Mutational analysis of an antibody Fv against a restriction endonuclease domain-containing protein

The target was a restriction endonuclease domain-containing protein from Alphaproteobacteria: MSDPVLIVEILSPSNAAETWANVWAYTTIPSVREIVVLRTVSIGAELLRRRADGSWPRTPEAIEAGNLVLESIGFQAPLAALYRTTRLAGRSGAAGG

The starting Fv, with heavy (H:) and light (L:) chains each numbered sequentially, was: VH: QVQLVQSGAELKKPGSSVKVSCKASGYIIAHKFMNWVKQAPGQGLEWIGRIYAEYGDIHYNQDFKDKATLTVDKSTNTAYMELSSLRSEDTAVYYCARQPFIFITDWGQGTLVTVSS VL: DIQMTQSPSTLSASVGDRVTITCKASENIYDYLSWYQQKPGKAPKLLIYGASSLDTGVPSRFSGSGSGTDFTLTISSLQPDDFATYYCGQSHKTPYTFGQGTKVEVK

Computed backbone of the complex, before any changes:
Amino acid sequence: MSDPVLIVEILSPSNAAETWANVWAYTTIPSVREIVVLRTVSIGAELLRRRADGSWPRTPEAIEAGNLVLESIGFQAPLAALYRTTRLAGRSGAAGG
Amino acid sequence: QVQLVQSGAELKKPGSSVKVSCKASGYIIAHKFMNWVKQAPGQGLEWIGRIYAEYGDIHYNQDFKDKATLTVDKSTNTAYMELSSLRSEDTAVYYCARQPFIFITDWGQGTLVTVSS
Amino acid sequence: DIQMTQSPSTLSASVGDRVTITCKASENIYDYLSWYQQKPGKAPKLLIYGASSLDTGVPSRFSGSGSGTDFTLTISSLQPDDFATYYCGQSHKTPYTFGQGTKVEVK
């Protein structure tokens, strides 16, 4: 597919700076509406959503808990569900009762 | 609201060391690059280095490689820069500055370090 | 290392003037350029990122243009609050580097 609307990146210790440089480069692709970067050392997503005027925010939205919403593809799921099969599963703490 | 609050001014003798702190609020400090920048009196801005603590990514300007040491204490959400073997030319205001993406965006208020004989 | 050269070093202007500051990179930095404002005794404040994107809360009289090696900061109608020193900074390659600064002062 030569016209992605969503790009997903994985942030890892060996490539953190390169990942962010690539994400900035993706903002120049006319079809791209959302870019999500998933952290690997901790549960969390960094979301960039293109504005209506075509510009991009200077800072990703940090999603540390709750749902990840990807409007470009109509996706919504608990963030923790994306980590279910990883060693990070269960690290989202429950509030004490 | 992101805030970076730095430690207070320091008066140091040549040959000593100093450790400047930068306490972050409004985000998790280890999840973003933290930069340090020097501004000598009446001069411009000189980048010292950056640290991305969660991923172990530390880069120094070659001019500061043997002068500055960058660390982060995740438990206190605080970044540190230590300057060693202080000399008079190290007299400057030192800033911590957050880089949440490509650009340096949020700056601490600055810490004046004065090195006098 | 990427050298950033600002001009002019000092600019005398009156309220209402159109002010133009230039910044030249020694090699292609694409749009990895920011503009900062600094007042005496204060930290730098981000005005513009990505060469042309205005930061939240920055007055619309500020604008940025350019890409590659040649960049411009423009203040369309100078206000009293705009007397300050301005810096460009690149974040394309480490070490990150800044222009020498442009002091905008009262004529």
């Amino acid at each position: 597919m030569s016209d992605p609307v969503l790009i997903v990146e994985i942030l890892s210790p060996s490539n953190a700076a390169e990942t962010w440089a690539n994400v900035w480069a993706y903002t120049t692709i006319p079809s791209v509406r959302e870019i999500v970067v998933l952290r690997t050392v901790s549960i969390g997503a960094e979301l960039l959503r293109r504005r209506a005027d075509g510009s991009w925010p200077r800072t990703p939205e940090a999603i540390e808990a709750g749902n990840l919403v990807l409007e470009s593809i109509g996706f919504q799921a608990p963030l923790a569900a994306l980590y279910r099969t990883t060693r990070l599963a269960g690290r989202s703490g429950a509030a004490g009762g | 609201q992101v805030q970076l609050v730095q430690s207070g001014a320091e008066l140091k003798k040549p040959g000593s060391s100093v450790k400047v702190s930068c306490k972050a609020s409004g985000y998790i400090i280890a999840h973003k690059f933290m930069n340090w920048v020097k501004q000598a009196p009446g001069q411009g801005l000189e980048w010292i280095g950056r640290i991305y603590a969660e991923y172990g990514d530390i880069h120094y300007n070659q001019d500061f490689k043997d002068k500055a040491t960058l660390t982060v204490d995740k438990s206190t959400n605080t970044a540190y820069m230590e300057l060693s073997s202080l000399r008079s030319e190290d007299t400057a205001v030192y800033y911590c500055a957050r880089q949440p993406f490509i650009f340096i965006t949020d700056w601490g208020q600055g810490t004046l370090v004065t090195v006098s004989s | 290392d990427i050298q950033m050269t600002q001009s002019p070093s000092t600019l005398s202007a009156s309220v209402g003037d159109r002010v133009t500051i230039t910044c030249k990179a020694s090699e292609n930095i694409y749009d990895y350029l920011s503009w900062y404002q600094q007042k005496p005794g204060k930290a730098p404040k981000l005005l513009i990122y990505g060469a042309s994107s205005l930061d939240t809360g920055v007055p619309s009289r500020f604008s940025g243009s350019g890409s590659g090696t040649d960049f411009t900061l423009t203040i369309s109608s100078l206000q009293p609050d705009d007397f300050a020193t301005y810096y460009c900074g690149q974040s394309h390659k480490t070490p990150y580097t800044f222009g020498q600064g442009t002091k905008v002062e009262v004529k």

All structures and binding effects described here were computed, and would need to be confirmed by experiment.

The mutant H:p.Asp57Leu underperformed the starting baseline in silico. In CDR-H2, H:Asp57 had only grazed target Ala17 (target residues carry no prefix). The leucine mutant could not be placed reliably on the target, so the contacts did not explain the loss, and the mutation was dropped.

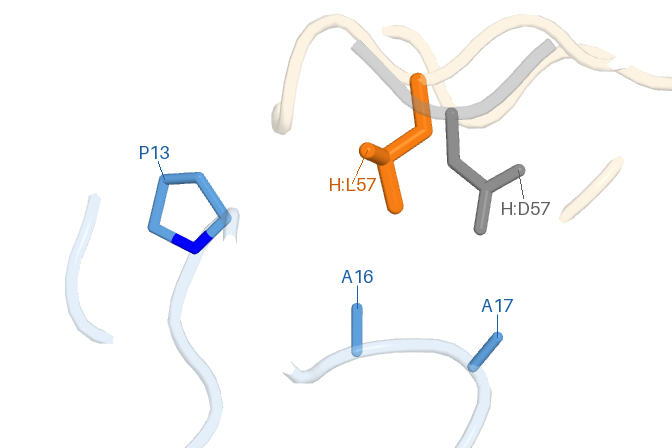
H:p.Asp57Leu, with the old side chain in gray, the new one in orange and target Pro13, Ala16 and Ala17 in blue. Here and below, any dashes link polar atoms that lie close in one sampled model; the text counts only contacts that most of the models share.

With H:p.Phe101Arg/L:p.Tyr32Asn, predicted binding was far weaker. H:Phe101 in CDR-H3 had rested against a hydrophobic patch formed by Trp20, Val23, Trp24, Leu48 and Pro60, and L:Tyr32 in CDR-L1 had also lain against Trp24. No dependable complex emerged. Charged and polar replacements probably suited this nonpolar surface poorly, although their effects could not be separated. Neither was kept.

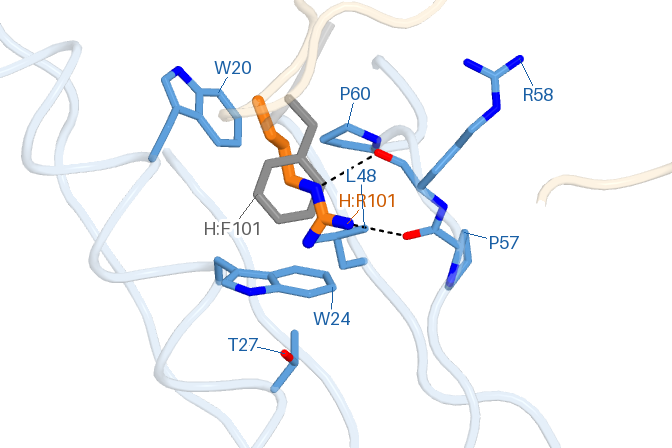
H:p.Phe101Arg among target Trp20, Trp24, Leu48 and Pro60.

H:p.Arg50Lys left predicted binding about the same. Both side chains at this CDR-H2 position were positively charged and made only marginal contact with Ala17. A new hydrogen bond from H:Tyr55 to Thr40 brought no evident advantage, and the baseline retained arginine.

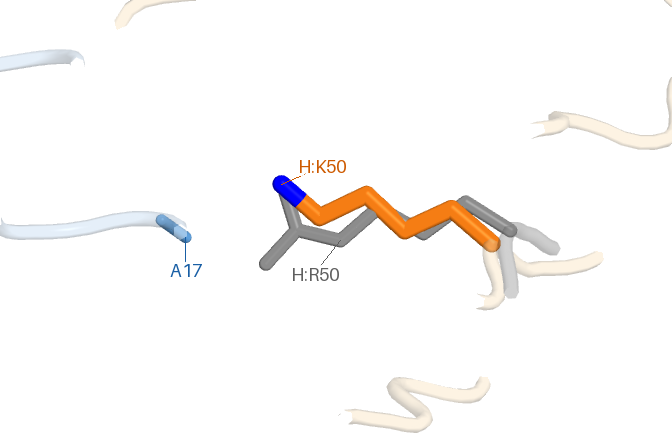
H:p.Arg50Lys beside target Ala17.

L:p.Asp31Asn outperformed the baseline in silico and replaced it. Aspartate and asparagine at this CDR-L1 position each touched Trp24 and formed a hydrogen bond to it, so the contacts did not account for the gain. A neutral amide may have been cheaper to remove from water than a carboxylate when placed beside the indole ring.

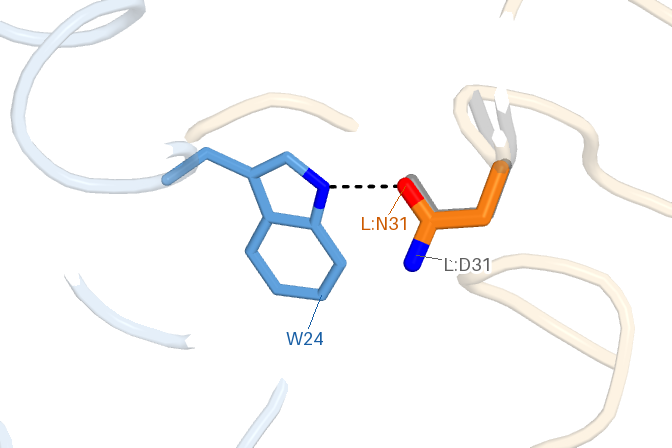
L:p.Asp31Asn beside target Trp24.

On the new baseline, H:p.Asp57Leu gave much weaker predicted binding and was discarded. The aspartate had again made only slight contact with Ala17, and the mutant again lacked a reliable binding mode. The repeated result suggested that this position mattered more than its contacts indicated.

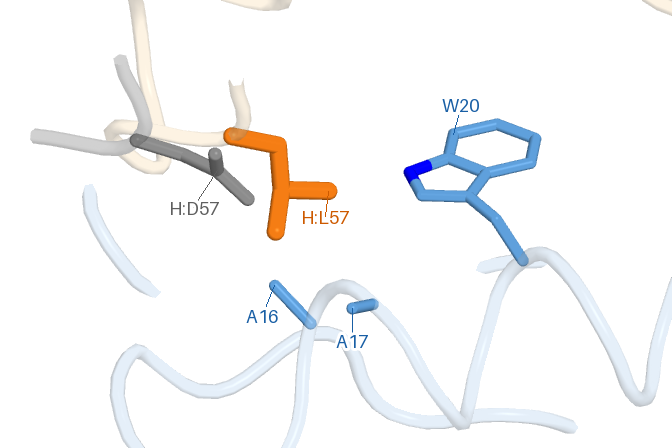
H:p.Asp57Leu near target Ala16, Ala17 and Trp20.

For H:p.Tyr55Gln/H:p.Phe103Ala/H:p.Asp106Glu, predicted binding was stronger, and all three mutations were carried forward. H:Tyr55 in CDR-H2 had covered Leu11, Ser12, Pro13, Ala16 and Val41 while hydrogen bonding to the Thr40 backbone. Glutamine stayed against Leu11, Pro13 and Ala16 and bonded to Thr40 and the Ser12 backbone, plausibly because a flexible amide suits an exposed loop. In CDR-H3, H:Ala103 gave up the phenylalanine's contact with Trp24, and H:Glu106 preserved the salt bridge to Arg58. Elsewhere, H:Phe33 gained contact with Ala16 and Trp20, while H:Tyr52 lost its hydrogen bond to Trp20. No single mutation could be credited.

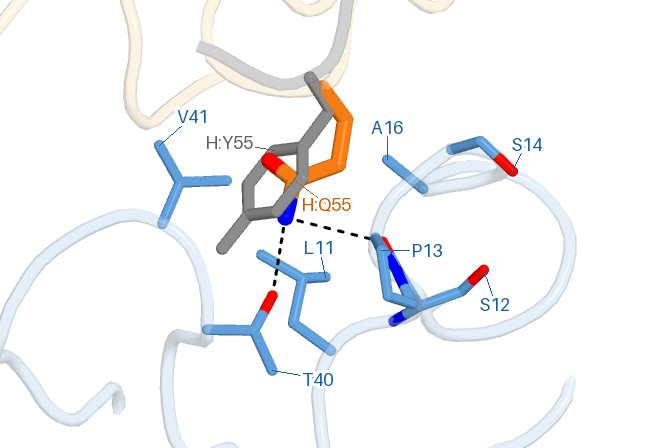
H:p.Tyr55Gln with target Leu11, Ser12, Pro13, Ala16 and Thr40.

H:p.Gln55Tyr/H:p.Pro100Glu underperformed in silico and was not retained. The restored tyrosine regained contact with Val41 and bonded to the backbones of Leu11 and Thr40, but lacked the hydrogen bond to Ser12. In CDR-H3, H:Pro100 had touched Thr59, whereas glutamate also reached Arg58 and Pro60 without forming a salt bridge. Despite these broader contacts, losing the glutamine or the rigidity of proline may have been costly.

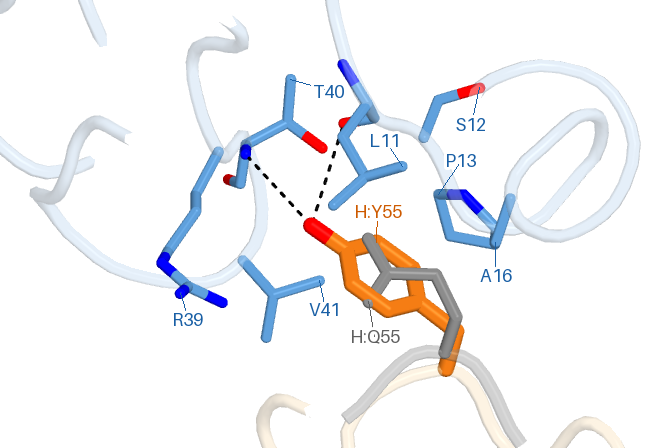
H:p.Gln55Tyr with target Leu11, Ser12, Pro13, Thr40 and Val41.

The mutant H:p.Arg98Thr/H:p.Phe101Leu/L:p.Asp55Lys had far weaker predicted binding, leaving the baseline unchanged. Its position on the target was uncertain. Threonine removed a CDR-H3 positive charge that had sat near Arg58, but lysine put one in CDR-L2, where L:Asp55 had formed a salt bridge with that same arginine. Leucine also took the aromatic ring of H:Phe101 out of the hydrophobic patch. The charge reversal and the lost ring were both plausible causes.

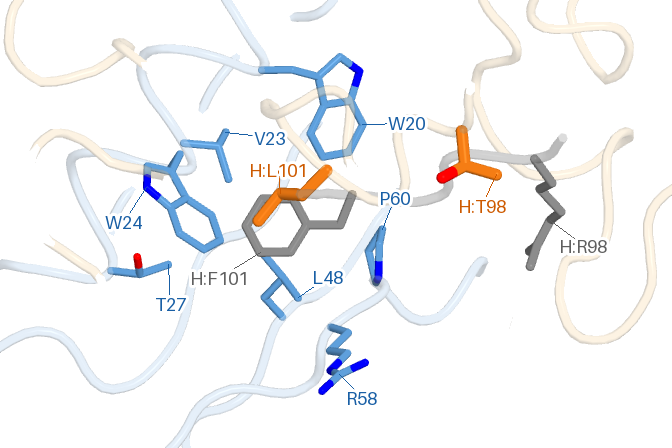
H:p.Phe101Leu/H:p.Arg98Thr with target Trp20, Val23, Trp24, Leu48 and Arg58.

H:p.Glu54Ser/L:p.Tyr32Val underperformed by a wide margin in silico and was set aside. H:Glu54 in CDR-H2 had formed a salt bridge with Arg39, leaned on Val41 and hydrogen bonded to Ser42, whereas the short, neutral serine made no persistent contact. The hydrogen bonds to Arg39 from H:Tyr52 and the H:His31 backbone disappeared as well. L:Val32 still touched Trp24 but lacked the tyrosine's bond to its backbone. Disruption around Arg39 seemed the likelier cause, although it was not isolated.

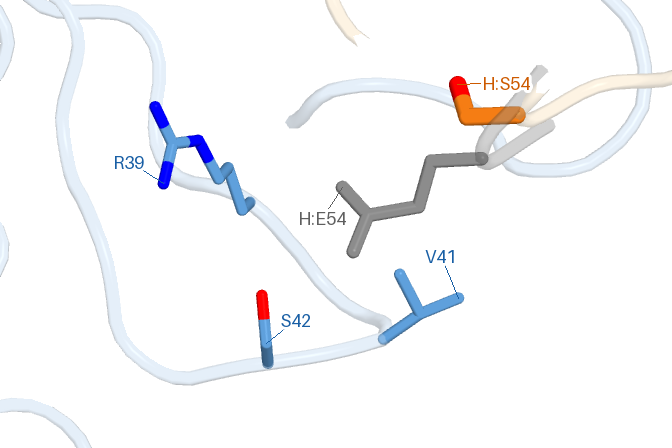
H:p.Glu54Ser facing target Arg39, Val41 and Ser42.

With H:p.Gln55Thr/H:p.Asp57Tyr, predicted binding was weaker, and the baseline stood. The shorter threonine remained against Pro13 and Ala16 but no longer reached Leu11, Ser12 or Thr40. In this baseline H:Asp57 had bonded to the backbones of Ala16 and Ala17, while tyrosine merely rested on Ala17. Both mutations removed hydrogen bonds, suggesting that nonpolar contact alone served this region less well.

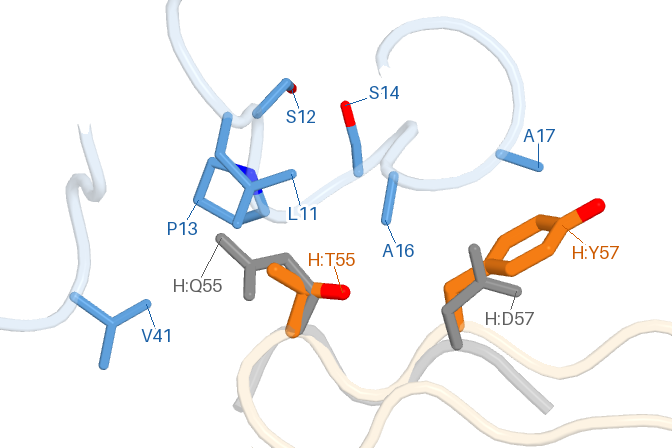
H:p.Gln55Thr/H:p.Asp57Tyr with target Leu11, Ser12, Pro13, Ala16 and Ala17.

H:p.Arg98Tyr/H:p.Thr105Asn/L:p.Ser53Thr greatly underperformed in silico and was rejected. H:Tyr98 removed the like charge near Arg58 but scarcely reached Thr59. Also in CDR-H3, H:Asn105 stayed against Arg58 but bonded to Thr59 instead. L:Thr53 in CDR-L2 brushed Ser55, as serine had, and also Arg51. These local changes did not clearly explain so large a loss, although H:His31 and H:Tyr52 again lost hydrogen bonds to Arg39, hinting at a shift in how the Fv sat.

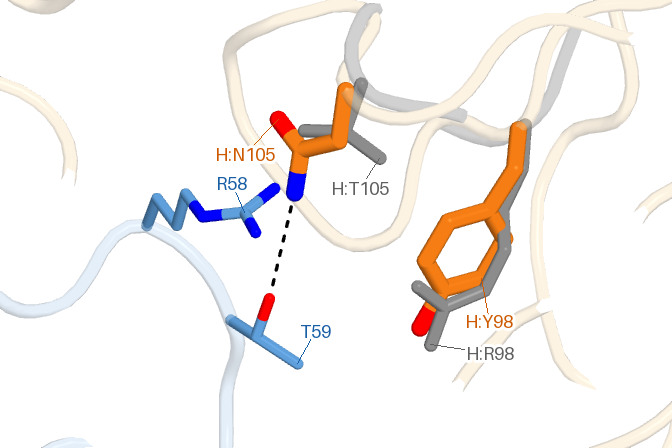
H:p.Thr105Asn/H:p.Arg98Tyr beside target Arg58 and Thr59.

For H:p.Phe33Trp/H:p.Pro100Tyr/H:p.Ile102Leu, predicted binding was much weaker, and none of the mutations was kept. H:Phe33 in CDR-H1 had fitted against Ala16, Ala17 and Trp20, H:Pro100 against Thr59, and H:Ile102 against Trp24. The mutant yielded no trustworthy arrangement from which to read new contacts. The larger aromatic residues may have crowded the interface, or CDR-H3 may have changed shape.

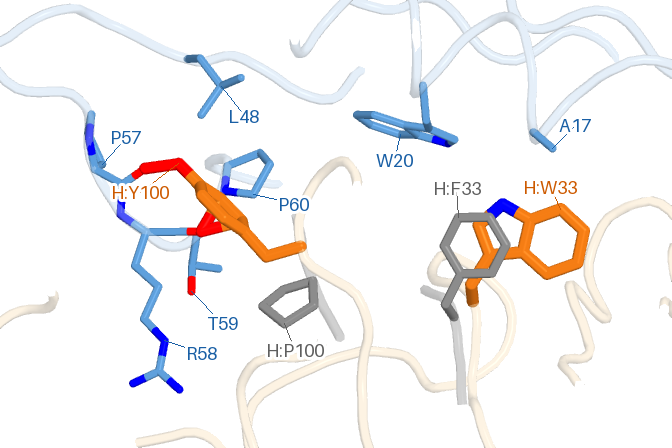
H:p.Pro100Tyr/H:p.Phe33Trp with target Ala17, Trp20, Arg58, Thr59 and Pro60.

H:p.Thr105Ala/L:p.Tyr30Asn outperformed in silico and became the baseline. Alanine kept the threonine's contact with Arg58 but not its hydrogen bond, which thus appeared dispensable. In CDR-L1, neither L:Tyr30 nor L:Asn30 engaged the target consistently. The framework residue L:Tyr49 gained a hydrogen bond to the Trp56 backbone, so a smaller side chain may have let the region settle, but the contacts did not establish which mutation helped.

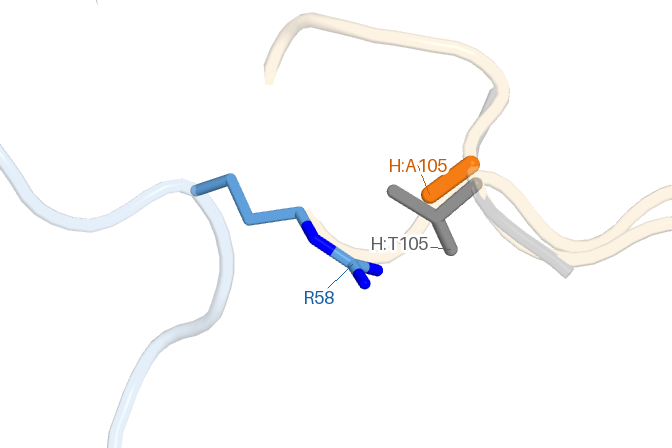
H:p.Thr105Ala beside target Arg58.

H:p.Lys32Tyr/L:p.Tyr32Ile produced stronger predicted binding, and both mutations were adopted. In CDR-H1, tyrosine exchanged the lysine's salt bridge with Glu46 for a hydrogen bond and close packing against that residue. L:Ile32 maintained contact with Trp24, indicating that an aromatic ring was not required there. H:Gln55 left Leu11 and gained bonds to the Asn15 and Ala16 backbones, while H:Phe101 gained contact with Arg58. The benefit may have reflected a better overall fit and could not be assigned to either mutation.

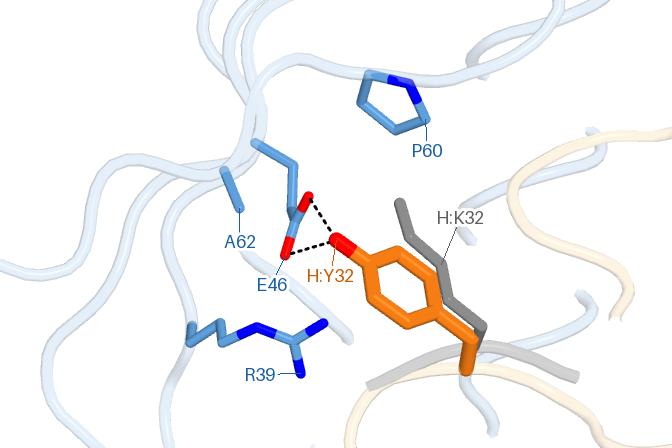
H:p.Lys32Tyr with target Arg39, Glu46, Pro60 and Ala62.

The mutant H:p.Tyr32Met/H:p.Ile102Trp underperformed severely in silico and was not carried forward. Methionine touched Pro60 and lost the tyrosine's interactions with Glu46. Tryptophan extended beyond the isoleucine's contact with Trp24 to Val23, Thr27 and Leu48, while H:Phe101 lost contact with Arg58. The large indole may have competed with H:Phe101 for the same patch, or the loss at Glu46 may have dominated.

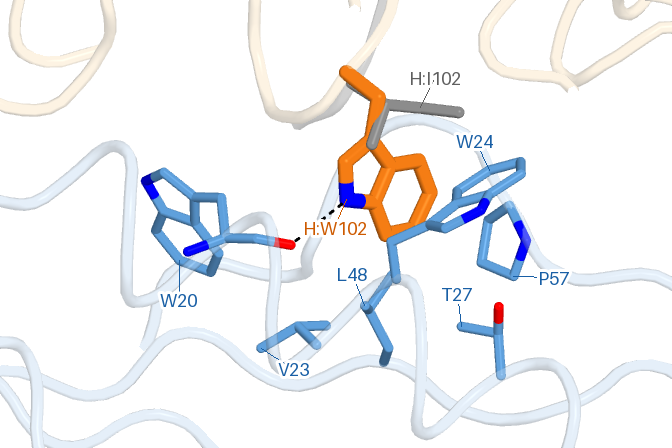
H:p.Ile102Trp among target Trp20, Val23, Trp24, Thr27 and Leu48.

The best design overall combined H:p.Lys32Tyr/H:p.Tyr55Gln/H:p.Phe103Ala/H:p.Thr105Ala/H:p.Asp106Glu with L:p.Tyr30Asn/L:p.Asp31Asn/L:p.Tyr32Ile. It far outperformed the starting Fv in silico, and its interface was predicted with confidence.

Its sequence was: VH: QVQLVQSGAELKKPGSSVKVSCKASGYIIAHYFMNWVKQAPGQGLEWIGRIYAEQGDIHYNQDFKDKATLTVDKSTNTAYMELSSLRSEDTAVYYCARQPFIAIAEWGQGTLVTVSS VL: DIQMTQSPSTLSASVGDRVTITCKASENINNILSWYQQKPGKAPKLLIYGASSLDTGVPSRFSGSGSGTDFTLTISSLQPDDFATYYCGQSHKTPYTFGQGTKVEVK

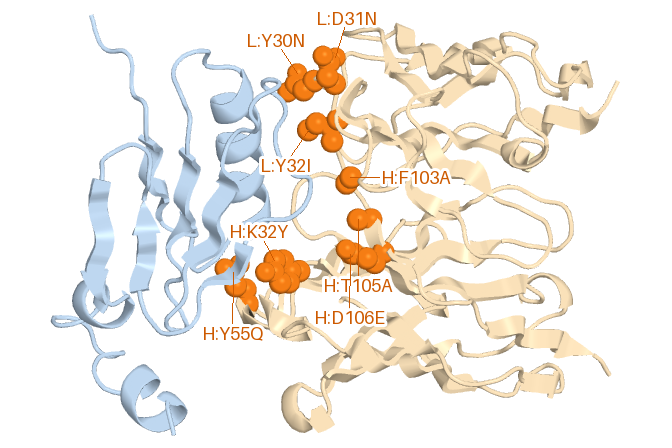
The final complex, with the target in pale blue, the binder in pale orange and side chains that differ from the start as orange spheres.

Taken together, the predictions favored a hydrophobic center, with the aromatic H:Phe101 against Trp20, Val23, Trp24 and Leu48, the aliphatic H:Ile102 and L:Ile32 against Trp24, and neutral L:Asn31 in place of aspartate. Around Arg58, the favored design placed the acidic L:Asp55 and H:Glu106, the ring of L:Tyr49 and the small H:Ala105. Polar contacts completed the interface: H:Glu54, H:His31 and H:Tyr52 at Arg39, H:Tyr32 at Glu46, and the amide of H:Gln55 along the backbone of Ser12, Asn15 and Ala16.

The predictions disfavored leucine in place of H:Asp57. On the less direct evidence of combined mutations, they also argued against replacing H:Phe101 or H:Pro100, removing the acidic partners of Arg39 and Arg58, and enlarging H:Phe33 or H:Ile102 to tryptophan. Side chains matched to the local charge, backbone and available space were generally favored over those that simply touched more of the target.